User: The target is a hemerythrin HHE cation-binding protein from an unclassified Sulfurimonas.

Target sequence: MSNIKEFLTNDHRECDETFAQMEDAVANNNDEVLLKFEKFYDDLNNHFSMEEIVLFQALAQVSDIKNNPAKLMEMEHEQMRELLSKMRNALEQKDKDRFFSASETLMILMQQHNMKEEQILYTLAQQHLEDDAEHLISRMRSVVY

Starting minibinder: SIRELMEKYKEESDKMYDDLMKRLKNNPNMSDEHREKAIANFEKAFGADTKATYEWLLEEIEQ

In silico complex, binder last:
Amino acid sequence: MSNIKEFLTNDHRECDETFAQMEDAVANNNDEVLLKFEKFYDDLNNHFSMEEIVLFQALAQVSDIKNNPAKLMEMEHEQMRELLSKMRNALEQKDKDRFFSASETLMILMQQHNMKEEQILYTLAQQHLEDDAEHLISRMRSVVY
Amino acid sequence: SIRELMEKYKEESDKMYDDLMKRLKNNPNMSDEHREKAIANFEKAFGADTKATYEWLLEEIEQ
């Protein structure tokens, strides 16, 4: 069964996992820190791209939704992209204190952002885009960051 | 319904506040100075974000 809410919510949990693996690597001075960071970086940006290219465009065409929050979500995506850049710079400078300051800020923003999407946006998407769900999920799977 | 979404959102937001505050207080990778600033910023921003989201949902009901 193709379910937009389940698909995107599962992707949030995958991003949560790569985030945790990245922080563990930094905390333990693991030789794979940069690999773990890039994995998280790519997963999160791929998630943003799936939403921005496919989901938000589809939601913009639904006339029954009076207050489409896609613009707000896109603004939050840009805030998180800025934090990713700060985290990368901190790793390049080998500054763990700056890294964890930025990553804690990102974690909080990401969790609040994801909750709004899961409780509100994805629920609306599931309700209004159900007939197109299989197609939209296929398009999102094809998005390359 | 929108009202059901509002009730669910409020419940989940309260749980998240508690979870995130606990994570902030117990994060071993932050200096005490950074932790203190992060908690203060979190308390200010989290409530504002929840309120703004709740008001957005109310507008969907009221027209």

Model: All structures and outcomes here are computed predictions, assessed at the binding interface, rather than measurements.

User: What does K8D do? Binder Lys8, in the first helix, rests against the target's Gln119.

Model: The score is essentially unchanged. Asp8 only grazes Gln119, and tolerating a charge reversal suggests that this contact matters little. The starting sequence remains the working design.

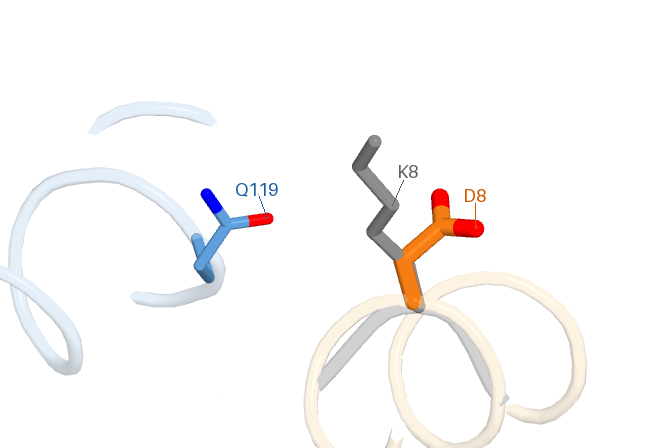
K8D beside target Gln119, with the old side chain in gray, the new one in orange and target residues in blue. Here and below, any dashes link polar atoms that lie close in one sampled model; some don't hold up in repeat predictions, and the text doesn't count them.

User: And R23L? Arg23, in the same helix, lies against target Met107.

Model: This variant is predicted to bind much more weakly, so arginine stays. Leu23 still meets Met107, while binder His34 loses its hydrogen bond to target Asp97. Arginine's charge or reach may matter, though its contact with Met107 does not show why.

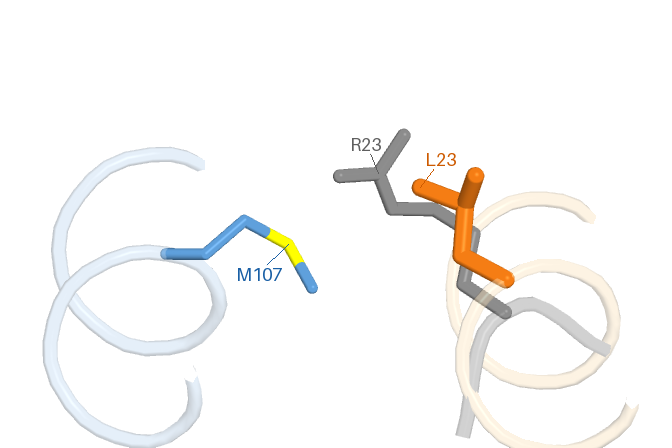
R23L with target Met107.

User: F42W enlarges a ring in the second helix that touches target Ile108. How does it fare?

Model: The modelled interface deteriorates, and Phe42 is retained. Trp42 still reaches Ile108, but binder Lys8 separates from target Gln119, Leu24 from Glu104, and His34 loses its bond to Asp97. The bulkier ring may nudge the binder out of position.

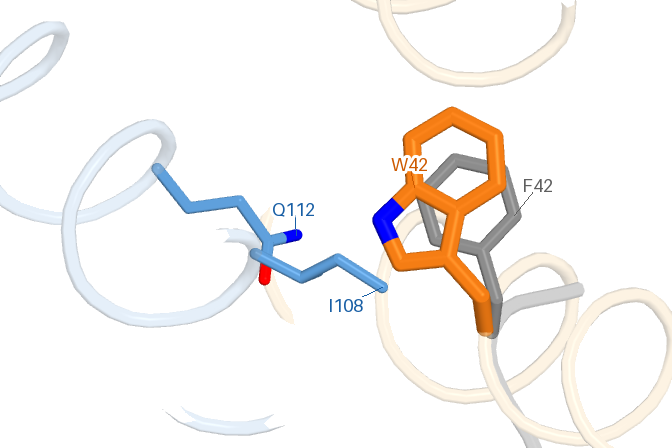
F42W with target Ile108 and Gln112.

User: What about E12V, in the first helix, where glutamate contacts target Met115 and Gln119?

Model: It scores about the same and is not adopted. Val12 keeps both partners, so the charge seems unnecessary. Binder Lys8's contact and His34's hydrogen bond disappear here too, suggesting that those losses alone do not explain the earlier setbacks.

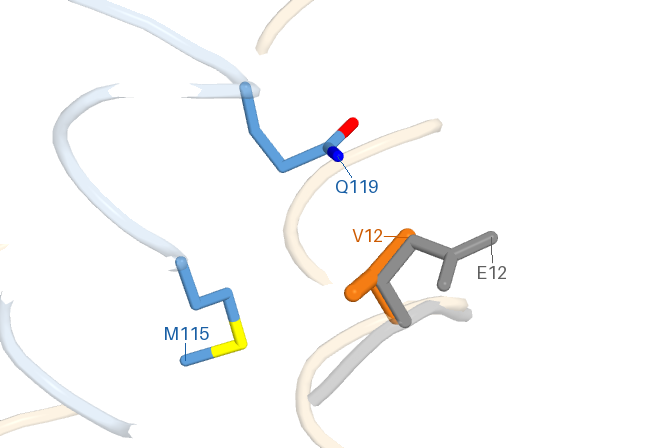
E12V with target Met115 and Gln119.

User: L5I changes a leucine near the start of the first helix that touches target Thr123. What happens?

Model: It is predicted to stabilize the complex and becomes the working design. Ile5 contacts the target's Ile120 and Leu124 as well as Thr123. Branching closer to the backbone probably suits this largely nonpolar patch. Elsewhere, binder His34 settles against Asp97, and Lys8 draws back from Gln119.

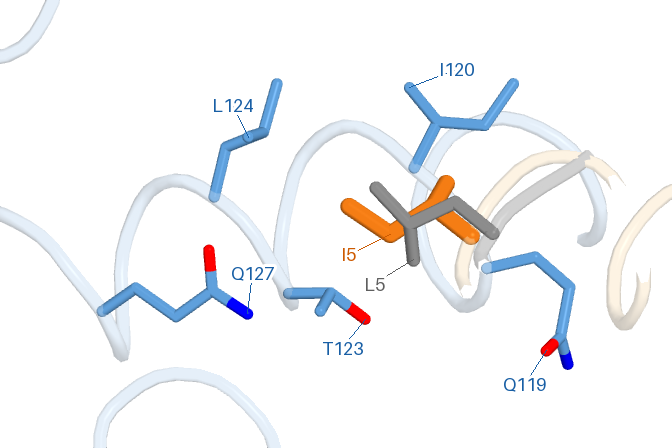
L5I with target Gln119, Ile120, Thr123, Leu124 and Gln127.

User: How about W56L? Trp56, in the second helix, now hydrogen-bonds to the backbone of target Asn67 and lies against that residue, Pro69, Ile120 and Leu124.

Model: The variant is inferior by the score, so tryptophan stays. Leu56 touches only Asn67, and binder Glu59 also loses its hydrogen bond to that residue. Leucine has neither a hydrogen-bond donor in its side chain nor a broad ring, which likely loosens the hold on this target loop.

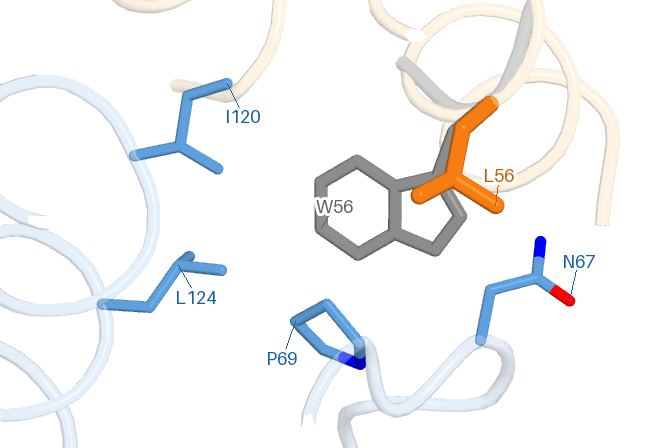
W56L with target Asn67, Pro69, Ile120 and Leu124.

User: D49N removes a charge from the second helix. Asp49 forms a salt bridge with target Lys116 but also sits near the like-charged Glu76. What is the net effect?

Model: A large predicted destabilization, so Asp49 is kept. Asn49 hydrogen-bonds to both Glu76 and Lys116 and touches Gln112, while binder Glu60 gains contact with Asn67. The salt bridge apparently outweighs these neutral interactions and any relief from repulsion.

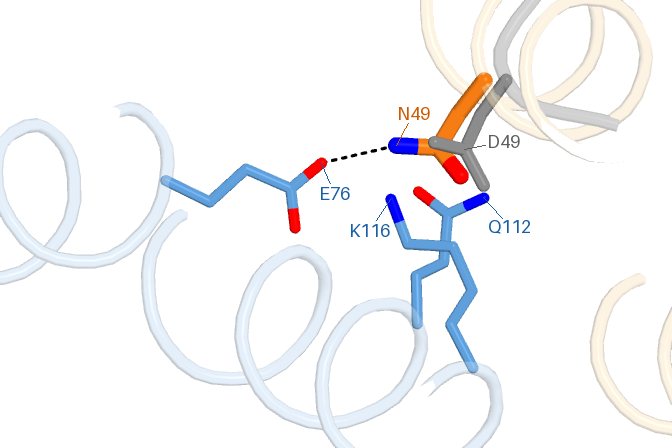
D49N with target Glu76, Gln112 and Lys116.

User: What does R23Q do? In the working design, binder Arg23 now makes salt bridges with the target's Glu23 and Glu104, besides touching Met107.

Model: The modelled interface deteriorates sharply, and the substitution is dropped. Gln23 keeps only Met107, and binder Leu24 loses Glu104, although Glu60 gains contact with Asn67. With both leucine and glutamine faring poorly, this acidic patch seems to need a long, positive side chain.

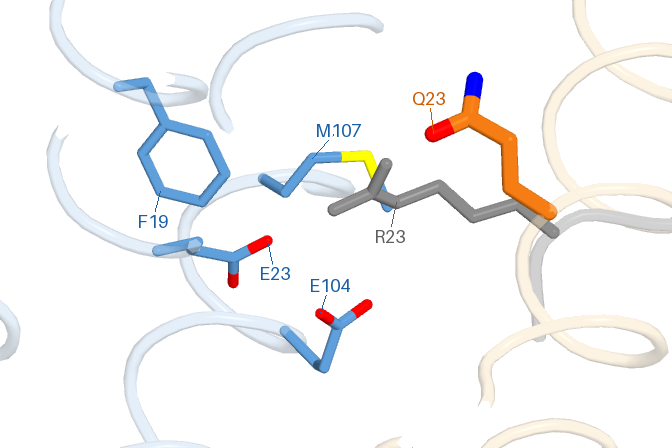
R23Q with target Phe19, Glu23, Glu104 and Met107.

User: And M16L/M30L? Met16, in the first helix, contacts target Gln111, Gln112 and Met115. Met30, in the loop between the helices, touches Glu104.

Model: This variant is predicted to bind more tightly and takes over as the working design. Leu16 keeps the same partners, while Leu30 adds target Phe100. That nonpolar contact could help, as could leucine's lower flexibility, but neither substitution is tested alone, so the credit belongs to the pair.

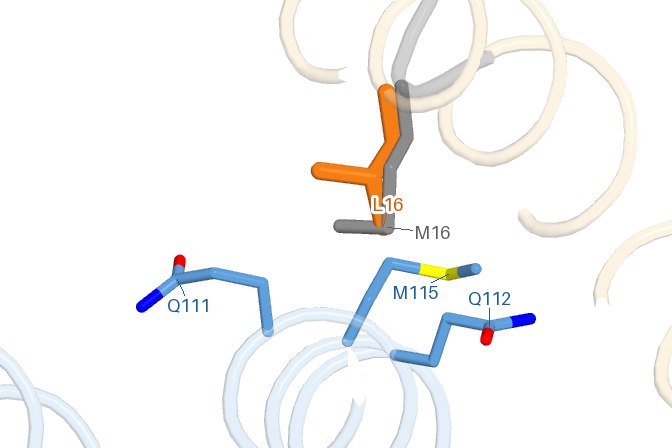
M16L with target Gln111, Gln112 and Met115.

User: What about I5L/N29D? Ile5 sits against target Ile120, Thr123 and Leu124, and Asn29, in the binder's loop, against Phe100.

Model: Predicted binding is weaker, so neither is carried forward. Leu5 keeps Thr123 and Leu124 but loses Ile120, and Asp29 still touches Phe100. The lost contact fits the earlier advantage of isoleucine, though the new charge at position 29 may also contribute.

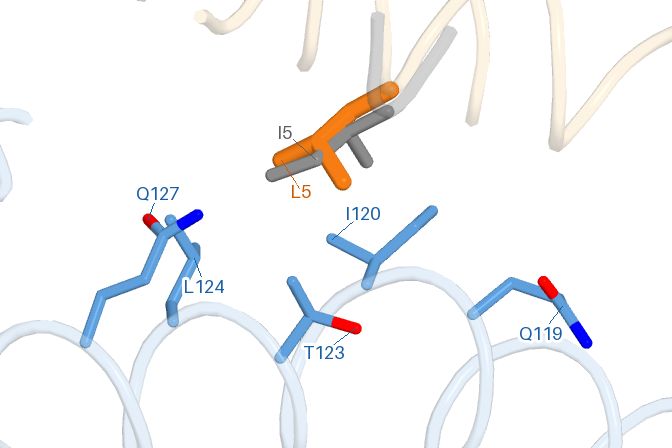
I5L with target Gln119, Ile120, Thr123, Leu124 and Gln127.

User: How does K8G/A45D compare? Lys8 now only brushes target Gln119, and Ala45, in the second helix, is just within reach of Gln112.

Model: The modelled interface is about as good as before, and the working design stands. Gly8 remains marginally in touch with Gln119, and Asp45 finds no lasting partner. Both positions appear peripheral.

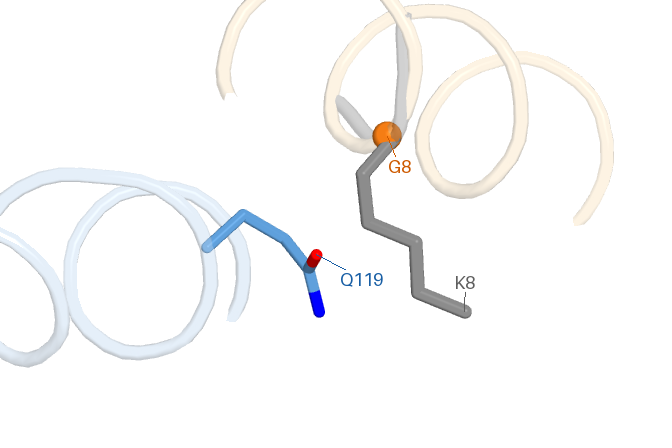
K8G with target Gln119.

User: And E62A, at the end of the second helix, where glutamate skims target Lys66?

Model: Predicted stability hardly moves, so Glu62 remains. Ala62 makes no consistent contact with the target. Despite their opposite charges, Glu62 and Lys66 probably meet too fleetingly to contribute much.

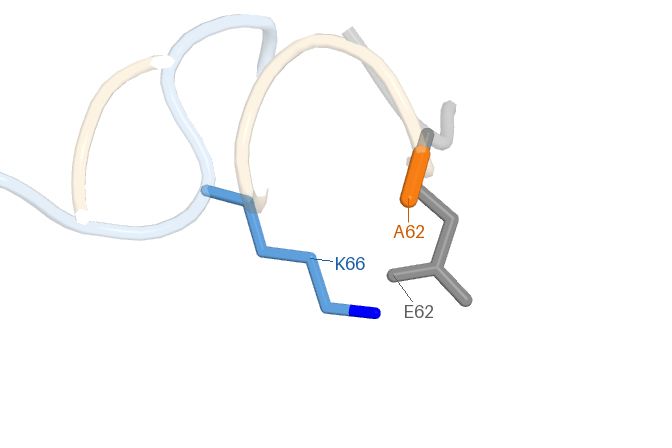
E62A with target Lys66.

User: What happens with K8G/W56Y? Lys8 grazes target Gln119, while Trp56 bonds to the Asn67 backbone and contacts Asn67, Pro69, Ile120 and Leu124.

Model: The score is level with the working design, which is retained. Gly8 still grazes Gln119. Tyr56 keeps the backbone hydrogen bond and the contacts with Asn67 and Pro69, but gives up Ile120 and Leu124. Set beside the leucine variant, this suggests that holding the target's loop is the main job of position 56.

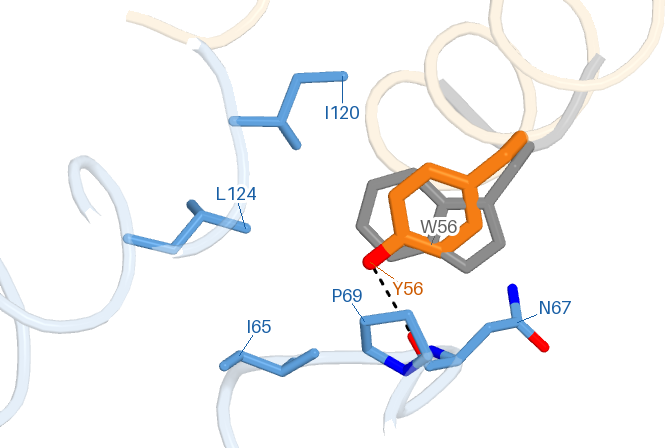
W56Y with target Ile65, Asn67, Pro69, Ile120 and Leu124.

User: S13A removes a hydroxyl from the first helix, where serine only lightly touches target Met115. What follows?

Model: Predicted binding is much the same, and it is not taken up. Ala13 makes the same faint contact, so the hydroxyl seems to add little.

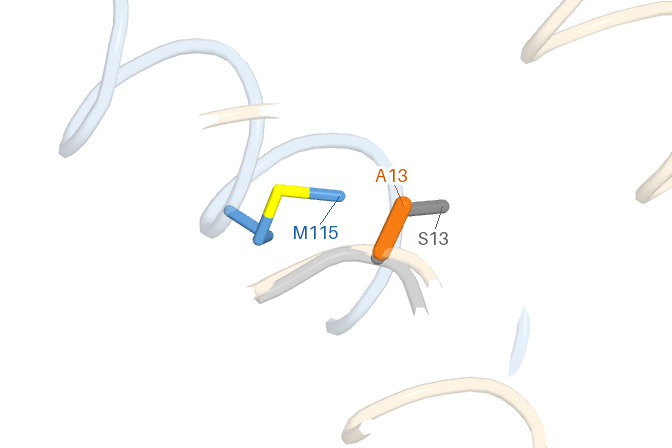
S13A with target Met115.

User: What about E62S, at the glutamate that skims target Lys66?

Model: The modelled interface neither improves nor deteriorates appreciably, and Glu62 stays. Like alanine, serine has no stable partner here, supporting the view that this position lies outside the main interface.

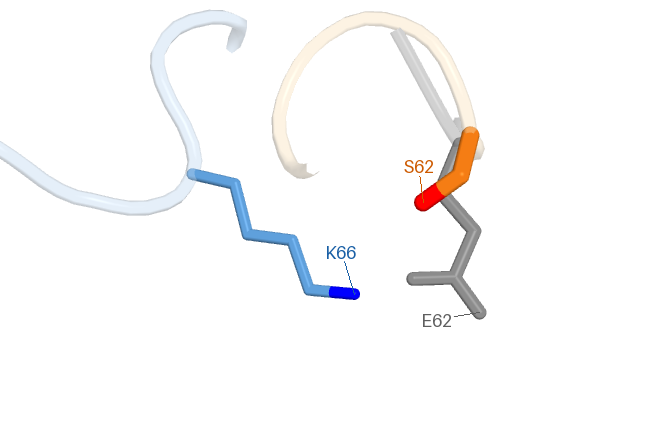
E62S with target Lys66.

User: And K8G alone, removing the side chain that brushes target Gln119?

Model: It makes no real difference to the score and is not kept. Gly8 is still only faintly in contact with Gln119. Since aspartate is also tolerated, the lysine appears dispensable.

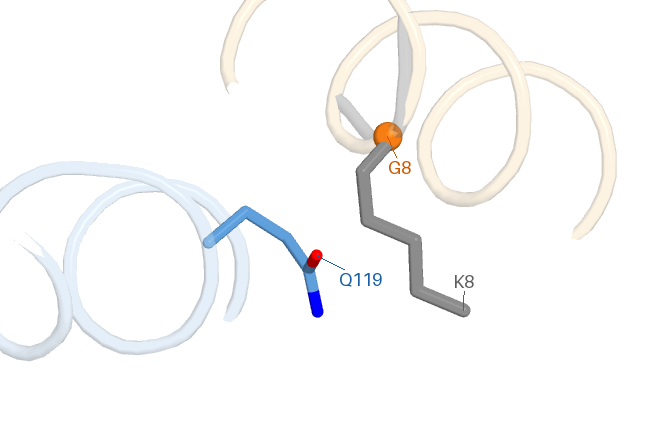
K8G with target Gln119.

User: Which design is best overall?

Model: The one carrying L5I/M16L/M30L. It is far superior to the start by the score, and its interface is predicted with confidence.

Final sequence: SIREIMEKYKEESDKLYDDLMKRLKNNPNLSDEHREKAIANFEKAFGADTKATYEWLLEEIEQ

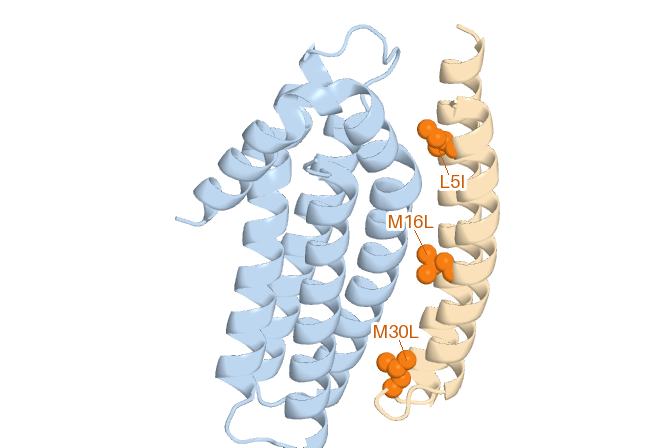
The final complex, with the target in pale blue, the binder in pale orange and side chains that differ from the start as orange spheres.

User: What does this target want from a binder?

Model: The predictions favor two charged anchors: binder Arg23 against target Glu23 and Glu104, and binder Asp49 against target Lys116. Neutral replacements at either position bring the largest predicted losses, even when they form new hydrogen bonds.

They also favor well-fitted nonpolar side chains: Ile5 against target Ile120, Thr123 and Leu124; Phe42 against Ile108; and, judged as a pair, Leu16 against Gln111, Gln112 and Met115 with Leu30 against Phe100 and Glu104. Position 56 seems to need an aromatic residue that can hydrogen-bond to the target's Asn67 backbone and cover Pro69, as tryptophan and tyrosine do.

Binder Tyr9, Leu20, Leu24, Phe46, Leu57 and Glu60 also line the modelled interface, but are never varied. Positions 8, 12, 13, 45 and 62 tolerate the substitutions tried, without gain. The predictions argue against neutralizing either anchor, enlarging Phe42 to tryptophan, shrinking Trp56 to leucine, or returning position 5 to leucine.